User: The target is a DUF1877 family protein from Corynebacterium, possibly one domain of it: MSVGVFFRLSDAEVSPLLNFDGCGKQLVQFLSDMQEQYVDSACEVDTAWDPIHCSLNPFEENQPLDHKAVVSGAHCLLDDIHIGWVTHLDPEQVKKVHSFLDELTDERFTRCYNVMPENLRNPEYGPQECASALGWLEKLRVFYGLAAQESKHVIFSVAF

The starting design is a 64-residue minibinder: DEEREELIELILILLANITDPEDRIRLYFILRRLYSNDDDDGLDDYIEIVIEIIYRNFFGGGSQ

Computed backbone of the complex, before any changes:
């Protein structure tokens, strides 16, 4: 399962990731080990990172807006369909994303989800997918609040 | 090119019929790369993954 995980990390903790001397598989393994060691710094969101990302970043635009970089980040550390996707936000960018999430109501998110063309939403479980994404979005909102308050970096990671 | 556009069209058809979140995640990932117009030699890899998704969803594999 392509489970997404967000990490809130200090400058010291993020430095090995930003200067990673290894291949993509080693990076994903490093983050997997980090998740086991730093349970309180990790936020798991199951597969919900995907409908959240798609709702906030319509395919027509192809580029996420800075404040909508919840999943895509501002800097990509790994982008490989055979290995995974790893992205990064620095503390100033984290604060911008937090402000956006704090202002993003469930009603506004639901509108974003429902504006997507019908074939880009789950054809059978669309309402359930949206409702589930709202629950995970609340967990992410809390997580980003902590990261912003602590002036932390955020790393998103998913293994494929 | 025409091959890239044909793959985009196929993925959109599949997304209308596939409900498994994992398969949809992979289709979205490929779709975003196809729309970016990158000169990527990975098109064969994308086609292979899409064929595997078709096989799993419409021709049966082990139930999971």
């Amino acid at each position: 399962m392509s489970v997404g995980v967000f990490f809130r990390l200090s400058d010291a903790e993020v430095s090995p990731l930003l200067n990673f001397d290894g291949c993509g598989k080693q990076l994903v393994q490093f983050l997997s080990d980090m998740q086991e060691q730093y349970v309180d710094s990790a936020c798991e969101v199951d597969t919900a990172w995907d409908p959240i990302h798609c709702s906030l970043n319509p395919f027509e635009e192809n580029q996420p807006l800075d404040h909508k970089a919840v999943v895509s980040g501002a800097h990509c550390l790994l982008d490989d369909i055979h290995i995974g996707w790893v992205t990064h936000l620095d503390p100033e960018q984290v604060k911008k994303v937090h402000s956006f999430l704090d202002e993003l109501t469930d009603e506004r998110f639901t509108r974003c989800y429902n504006v997507m063309p019908e074939n880009l939403r789950n054809p059978e479980y669309g309402p359930q997918e949206c409702a589930s994404a709202l629950g995970w979005l609340e967990k992410l909102r809390v997580f980003y609040g902590l990261a912003a308050q602590e002036s932390k970096h955020v790393i998103f990671s998913v293994a494929f | 090119d025409e091959e890239r556009e044909e793959l985009i069209e196929l993925i959109l058809i599949l997304l209308a019929n596939i409900t498994d979140p994992e398969d949809r995640i992979r289709l979205y990932f490929i779709l975003r790369r196809l729309y970016s117009n990158d000169d990527d030699d990975g098109l064969d890899d994308y086609i292979e993954i899409v064929i595997e998704i078709i096989y799993r969803n419409f021709f049966g594999g082990g139930s999971q």

Where do they meet?

Expert: The binder's second helix lies across the target's Trp49, Asp50, His53, Cys54 and Phe59. Around it, the binder reaches the target's N-terminus and its loops near Ile81 and Asn122. All structures here are computed, and each verdict on binding comes from a prediction about the interface, not a measurement.

User: The first round changes the binder's Thr19 to Tyr. What happens?

Expert: Predicted binding is reduced. Thr19 sits in a loop, where its backbone hydrogen-bonds to the target's Asn122 and it rests against Pro123 and Glu124. The variant has no reliable pose, so poor accommodation of the large ring is only a guess.

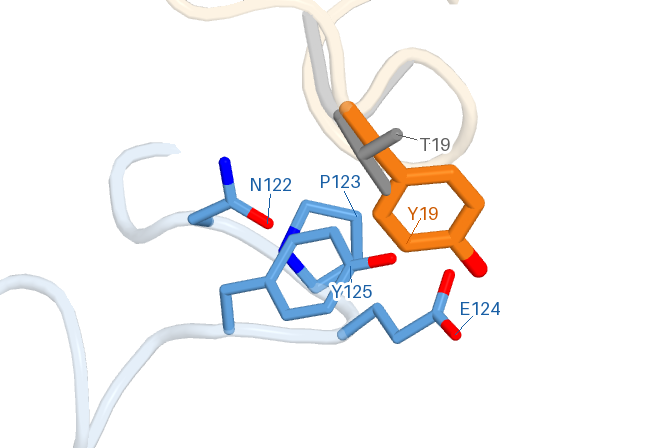
Thr19 to Tyr is overlaid on the baseline pose near the target's Asn122, Pro123 and Glu124, with the old side chain gray, the new one orange and target residues blue. The close-ups each come from a single predicted structure, whose polar contacts are dashed; some don't hold up in repeat predictions, and the text doesn't count them.

User: What about Leu31 to Asp?

Expert: This reduces predicted binding. Leu31, on the second helix, lies against the target's Phe59. No dependable pose emerges with Asp, but a charged group is probably a poor substitute for hydrocarbon beside that ring.

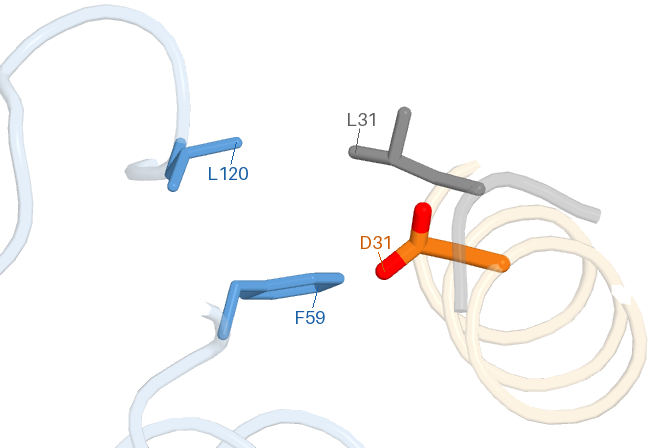
Leu31 to Asp is overlaid on the baseline pose beside the target's Phe59 and Leu120.

User: And its neighbor, Arg32 to His?

Expert: Predicted binding is improved, and this becomes the baseline. Arg32 contacts the target's His53 and Phe59 and hydrogen-bonds to the backbone of Asn57. His gives up that bond, keeps both ring contacts and also reaches Cys54. A shorter polar side chain may fit this spot more comfortably.

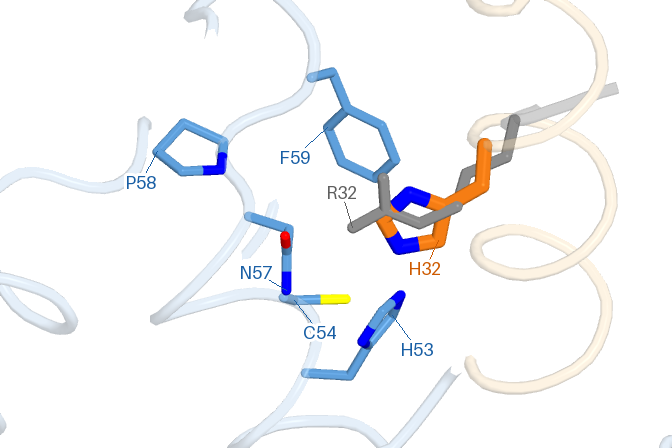
Arg32 to His is shown with the target's His53, Cys54, Asn57 and Phe59.

User: How do Ser36 to Glu and Gly42 to Lys fare together?

Expert: The pair improves predicted binding, and both are carried forward. Position 36, on the second helix, has no lasting target contact before or after. On the third helix, Gly42 has none either, but Lys forms a salt bridge with the target's Asp79 and a hydrogen bond to its backbone. That is a plausible source of the gain, although this round cannot separate the substitutions.

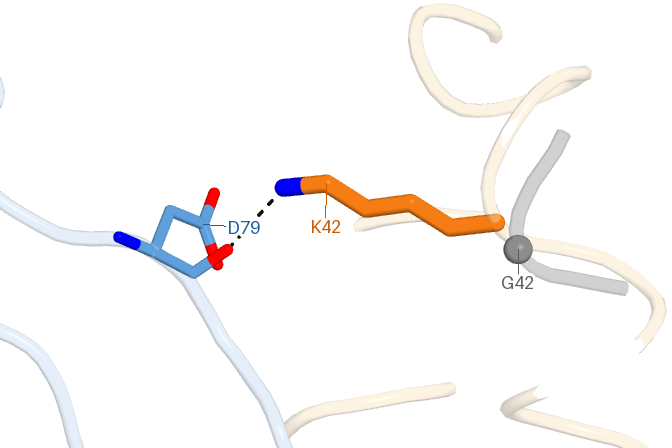
Gly42 to Lys is shown with the target's Asp79.

User: What follows from Arg24 to Val with Arg33 to Met?

Expert: Predicted binding is essentially unchanged, so the baseline stays. Both sit on the second helix. Arg24 hydrogen-bonds to the backbone of the target's Leu120 and Arg121, whereas Val only grazes Arg121. Met33 keeps the arginine's contact with the target's Trp85 but loses its salt bridge to Asp79. These polar links seem dispensable, unless offset by a new contact between the binder's Ile30 and the target's Ile81.

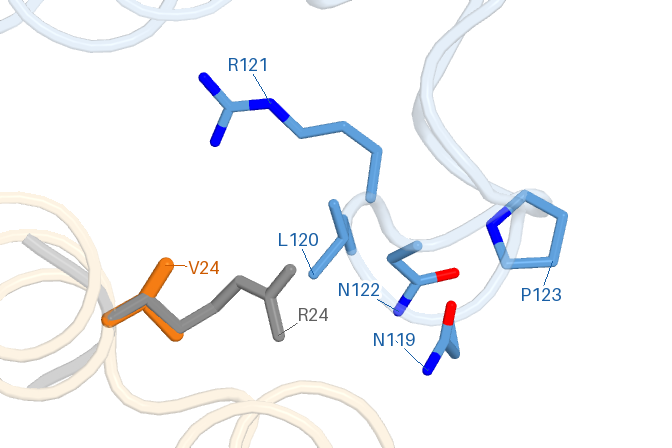
Arg24 to Val is shown near the target's Leu120, Arg121 and Asn122.

User: Back in the loop, what does Thr19 to Arg do?

Expert: It reduces predicted binding. Arg still touches the target's Pro123 and Glu124 and adds a salt bridge to Glu124, but the backbone bond to Asn122 disappears. The binder's Leu12 and Arg24 also lose contact with the target's Leu120. Given the Tyr result, large side chains here may disturb how the loop sits.

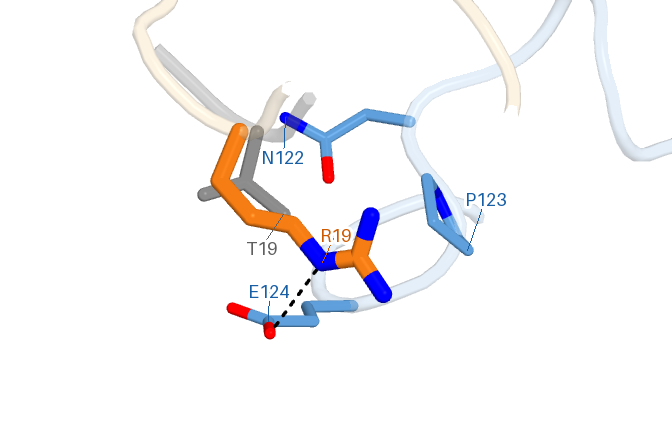
Thr19 to Arg is shown with the target's Asn122, Pro123 and Glu124.

User: How about Ile25 to Lys?

Expert: Predicted binding is sharply reduced. Ile25, on the second helix, nestles among the target's Ser2, Thr47, Trp49 and Asp50. The Lys variant cannot be placed with confidence. Despite the nearby acid, this spot probably suits a branched hydrophobic group better than a long, charged one.

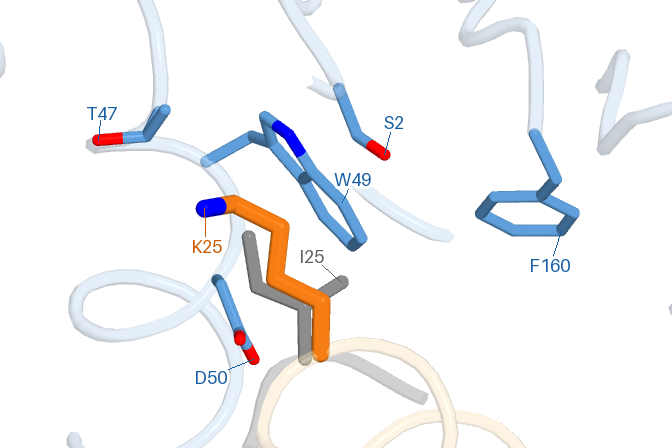
Ile25 to Lys is shown among the target's Ser2, Thr47, Trp49 and Asp50.

User: And Glu48 to Gln?

Expert: That leaves predicted binding about unchanged, and it is not kept. Glu48, on the third helix, only brushes the target's His82, and Gln has no persistent contact, as suits a peripheral position. The salt bridge from the binder's Lys42 to the target's Asp79 also drops out, without evident cost.

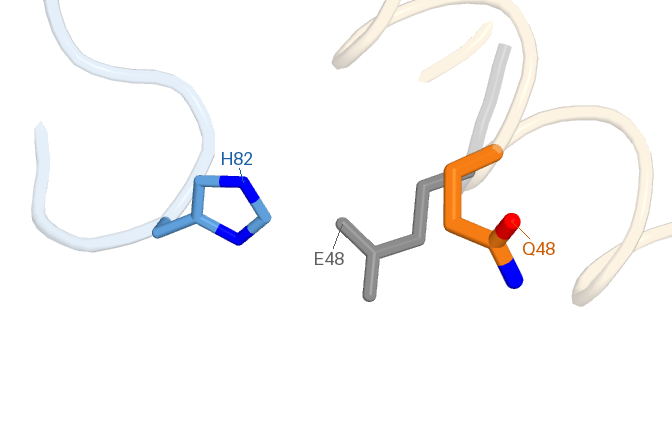
Glu48 to Gln is shown near the target's His82.

User: What happens with Glu22 to Leu?

Expert: Predicted binding is greatly reduced. Early in the second helix, Glu22 lies against the target's Met1 and Ser2, hydrogen-bonding to both the backbone and side chain of Ser2. The variant yields no trustworthy pose, but a Leu side chain cannot form such bonds, which may explain the loss.

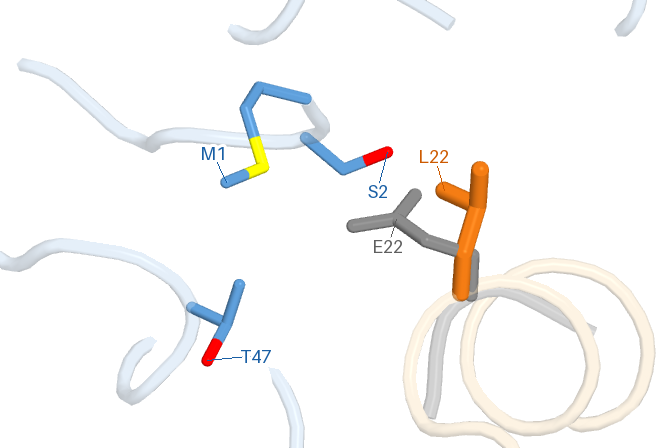
Glu22 to Leu is shown with the target's Met1, Ser2 and Thr47.

User: What about Leu31 to Trp together with Ile49 to Val?

Expert: Together they reduce predicted binding by a wide margin. Trp31 still meets the target's Phe59. On the third helix, Ile49 touches the target's Ile81 and His82, while the shorter Val reaches only Ile81. The binder's Arg33 also loses the target's Trp85, and Lys42 its salt bridge. Bulk at 31 could be shifting the helices, but either substitution might be responsible.

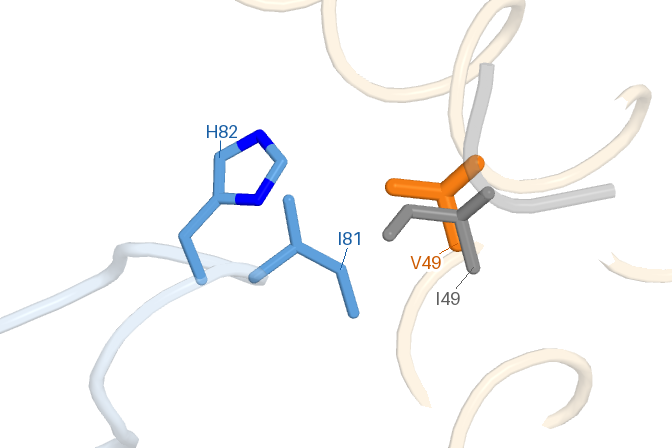
Ile49 to Val is shown with the target's Ile81 and His82.

User: How does His32 to Glu compare with the baseline?

Expert: Predicted binding is roughly unchanged, and His stays. Glu loses contact with the target's Cys54, keeps His53 and Phe59, and adds a hydrogen bond to His53. Neither a ring at 32 nor the Cys54 contact appears essential when another polar group fits.

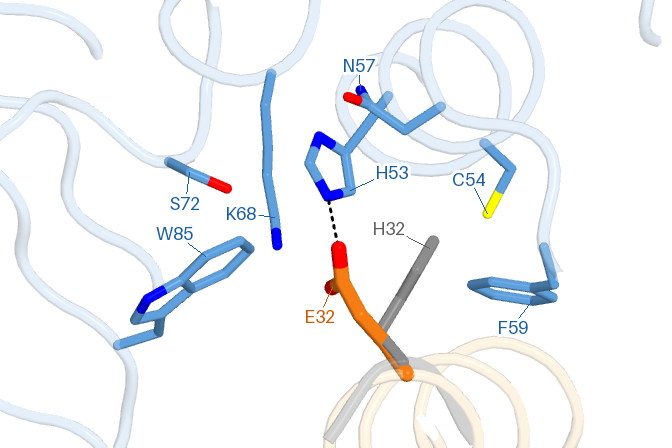
His32 to Glu is shown with the target's His53, Cys54, Asn57 and Phe59.

User: And His32 to Leu?

Expert: Here predicted binding is strongly reduced. Leu also keeps the target's His53 and Phe59 and loses Cys54, but unlike Glu it offers no hydrogen bond. Since Arg, His and Glu all do better, the position seems to need polarity.

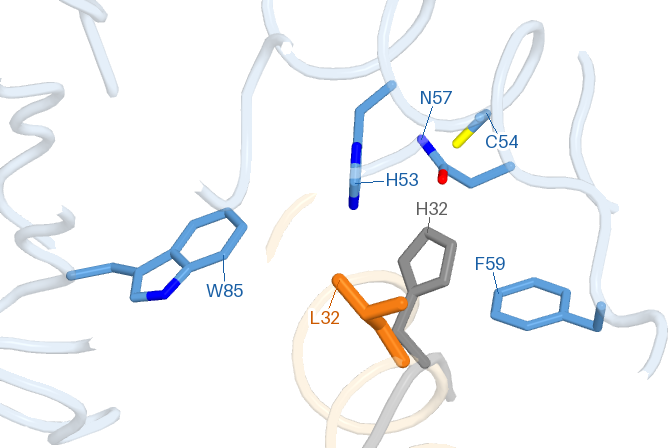
His32 to Leu is shown with the target's His53, Cys54, Asn57 and Phe59.

User: What does Ile18 to Val do?

Expert: Predicted binding remains about unchanged, as does the baseline. Either side chain at this loop position just skims the target's Pro123, so trimming a methyl group probably costs little.

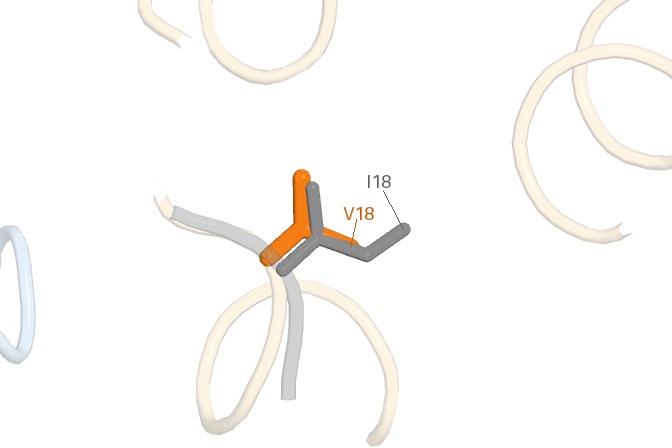
Ile18 to Val is shown, with no target residue near enough to draw.

User: What comes of Lys42 to Glu?

Expert: Predicted binding is heavily reduced. The salt bridge and backbone hydrogen bond to the target's Asp79 vanish, and Glu finds no stable partner. The binder's Tyr46 also leaves the target's Ile81. Since an earlier variant loses the bridge harmlessly, repulsion between the two acids may matter more than the missing bridge.

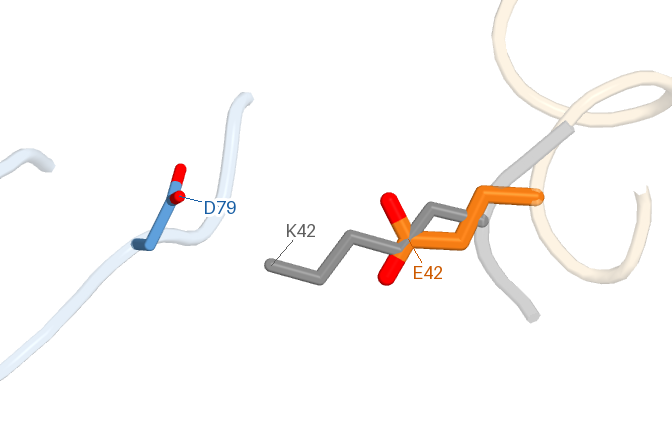
Lys42 to Glu is shown with the target's Asp79.

User: And Glu22 to Asp?

Expert: This substitution markedly reduces predicted binding. Asp keeps the hydrogen bonds to the target's Ser2 and the contact with Met1, though it no longer nestles against Ser2. The binder's Thr19 and Arg24 lose their hold on the target's Asn122. The shorter reach may shift the binder, but the contacts hardly explain so large a drop.

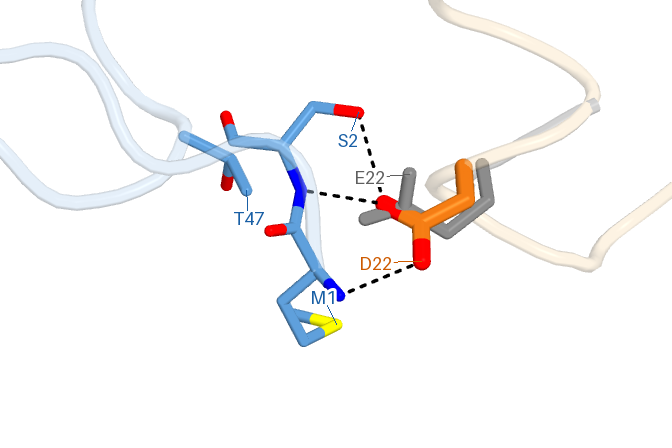
Glu22 to Asp is shown with the target's Met1, Ser2 and Thr47.

User: What about Tyr28 to Arg?

Expert: With Arg28, predicted binding is improved, making this the baseline. Tyr28, midway along the second helix, rests on the target's Cys54, Phe59 and Leu120 and hydrogen-bonds to the Leu120 backbone. Arg keeps that bond and the Cys54 and Phe59 contacts, while adding salt bridges to the target's Asp50 and Glu129. Its long stem likely replaces some of the ring's packing as its charged tip satisfies the acids. The binder's Leu31 now touches Leu120, while Thr19 lets go of the target's Asn122 and Pro123.

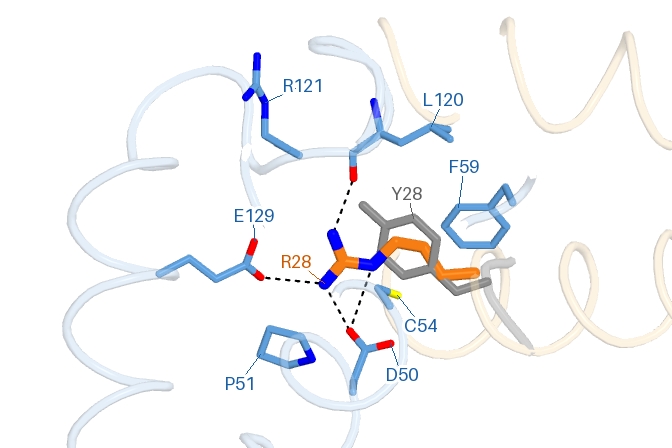
Tyr28 to Arg is shown with the target's Asp50, Cys54, Phe59, Leu120 and Glu129.

User: On that baseline, how do Glu22 to Asp and Ile49 to Val fare together?

Expert: Predicted binding is practically unchanged, and neither is adopted. Asp22 touches the target's Met1 and hydrogen-bonds to the backbones of Met1 and Ser2, losing the bond to the Ser2 side chain. Val49 keeps the target's Ile81 but not His82. The cost of Asp22 thus depends on context, perhaps because Arg28 now steadies the interface. Tolerance of Val49 also casts suspicion on Trp31 in the earlier pair, though the baseline differs.

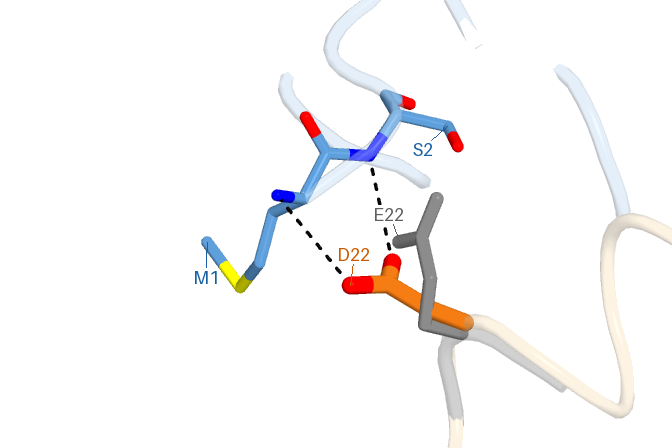
Glu22 to Asp is shown with the target's Met1 and Ser2.

User: And Arg28 to Val with Leu31 to Trp?

Expert: Predicted binding is severely reduced. Val28 touches only the target's Leu120, giving up the salt bridges, the backbone hydrogen bond and the contacts with Cys54 and Phe59. Trp31 meets the target's Phe59 and Leu120, as Leu does. Losing Arg28 is a likely cause, but Trp31 appears in another poor variant, so the blame cannot be divided.

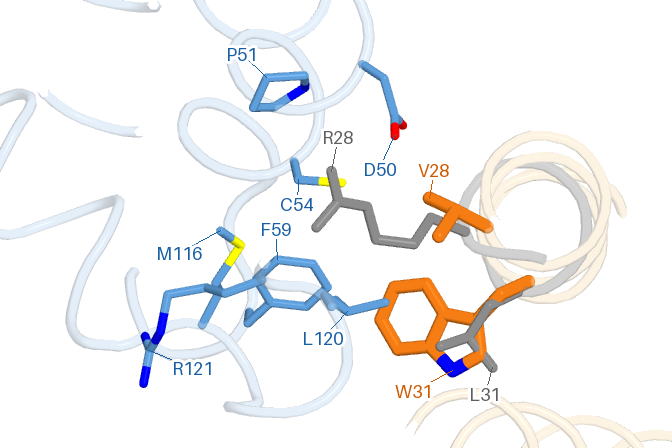
Arg28 to Val and Leu31 to Trp are shown near the target's Asp50, Cys54, Phe59 and Leu120.

User: Which design comes out best overall?

Expert: The one combining Tyr28 to Arg, Arg32 to His, Ser36 to Glu and Gly42 to Lys: DEEREELIELILILLANITDPEDRIRLRFILHRLYENDDDDKLDDYIEIVIEIIYRNFFGGGSQ

Its predicted binding is much improved over the start, and its interface is modelled with confidence. In this complex, the binder's His32 and Glu36 both hydrogen-bond to the target's Asn57.

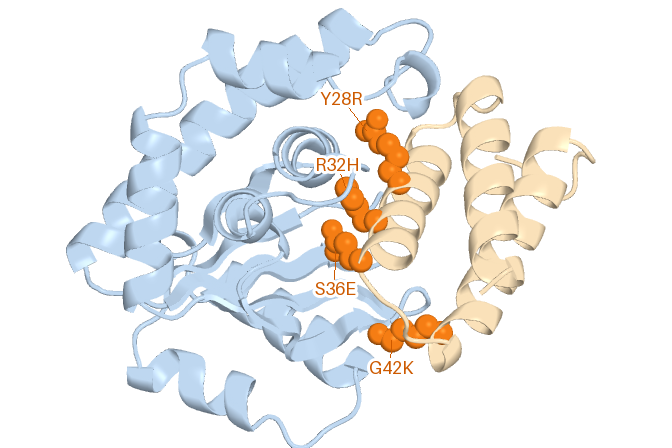
The whole final complex is shown with the target pale blue, the binder pale orange and side chains that differ from the start as orange spheres.

User: So what does this target want from a binder?

Expert: The predictions favor a central helix that combines hydrophobic packing with well-placed polar groups. On the binder, that means Ile25 against the target's Trp49, Leu31 against Phe59, and Arg28 reaching Asp50 and Glu129. Position 32 does best with a medium-sized polar residue, His or Glu, beside the target's His53. At the flanks, the predictions favor Glu22 bonding to the target's Ser2, Lys42 facing Asp79, and the small Thr at 19. The binder's Phe29, Tyr46 and Ile49 cover the target's Ile81, though the first two are untested.

Modest changes at binder positions 18 and 48 look tolerable, as does replacing the arginines at 24 and 33 together. The predictions argue against Lys at 25, Asp at 31, Leu at 22 or 32, Glu at 42 and large residues at 19. Asp22 is risky, and Trp31 and Val28 are suspect, although neither appears alone.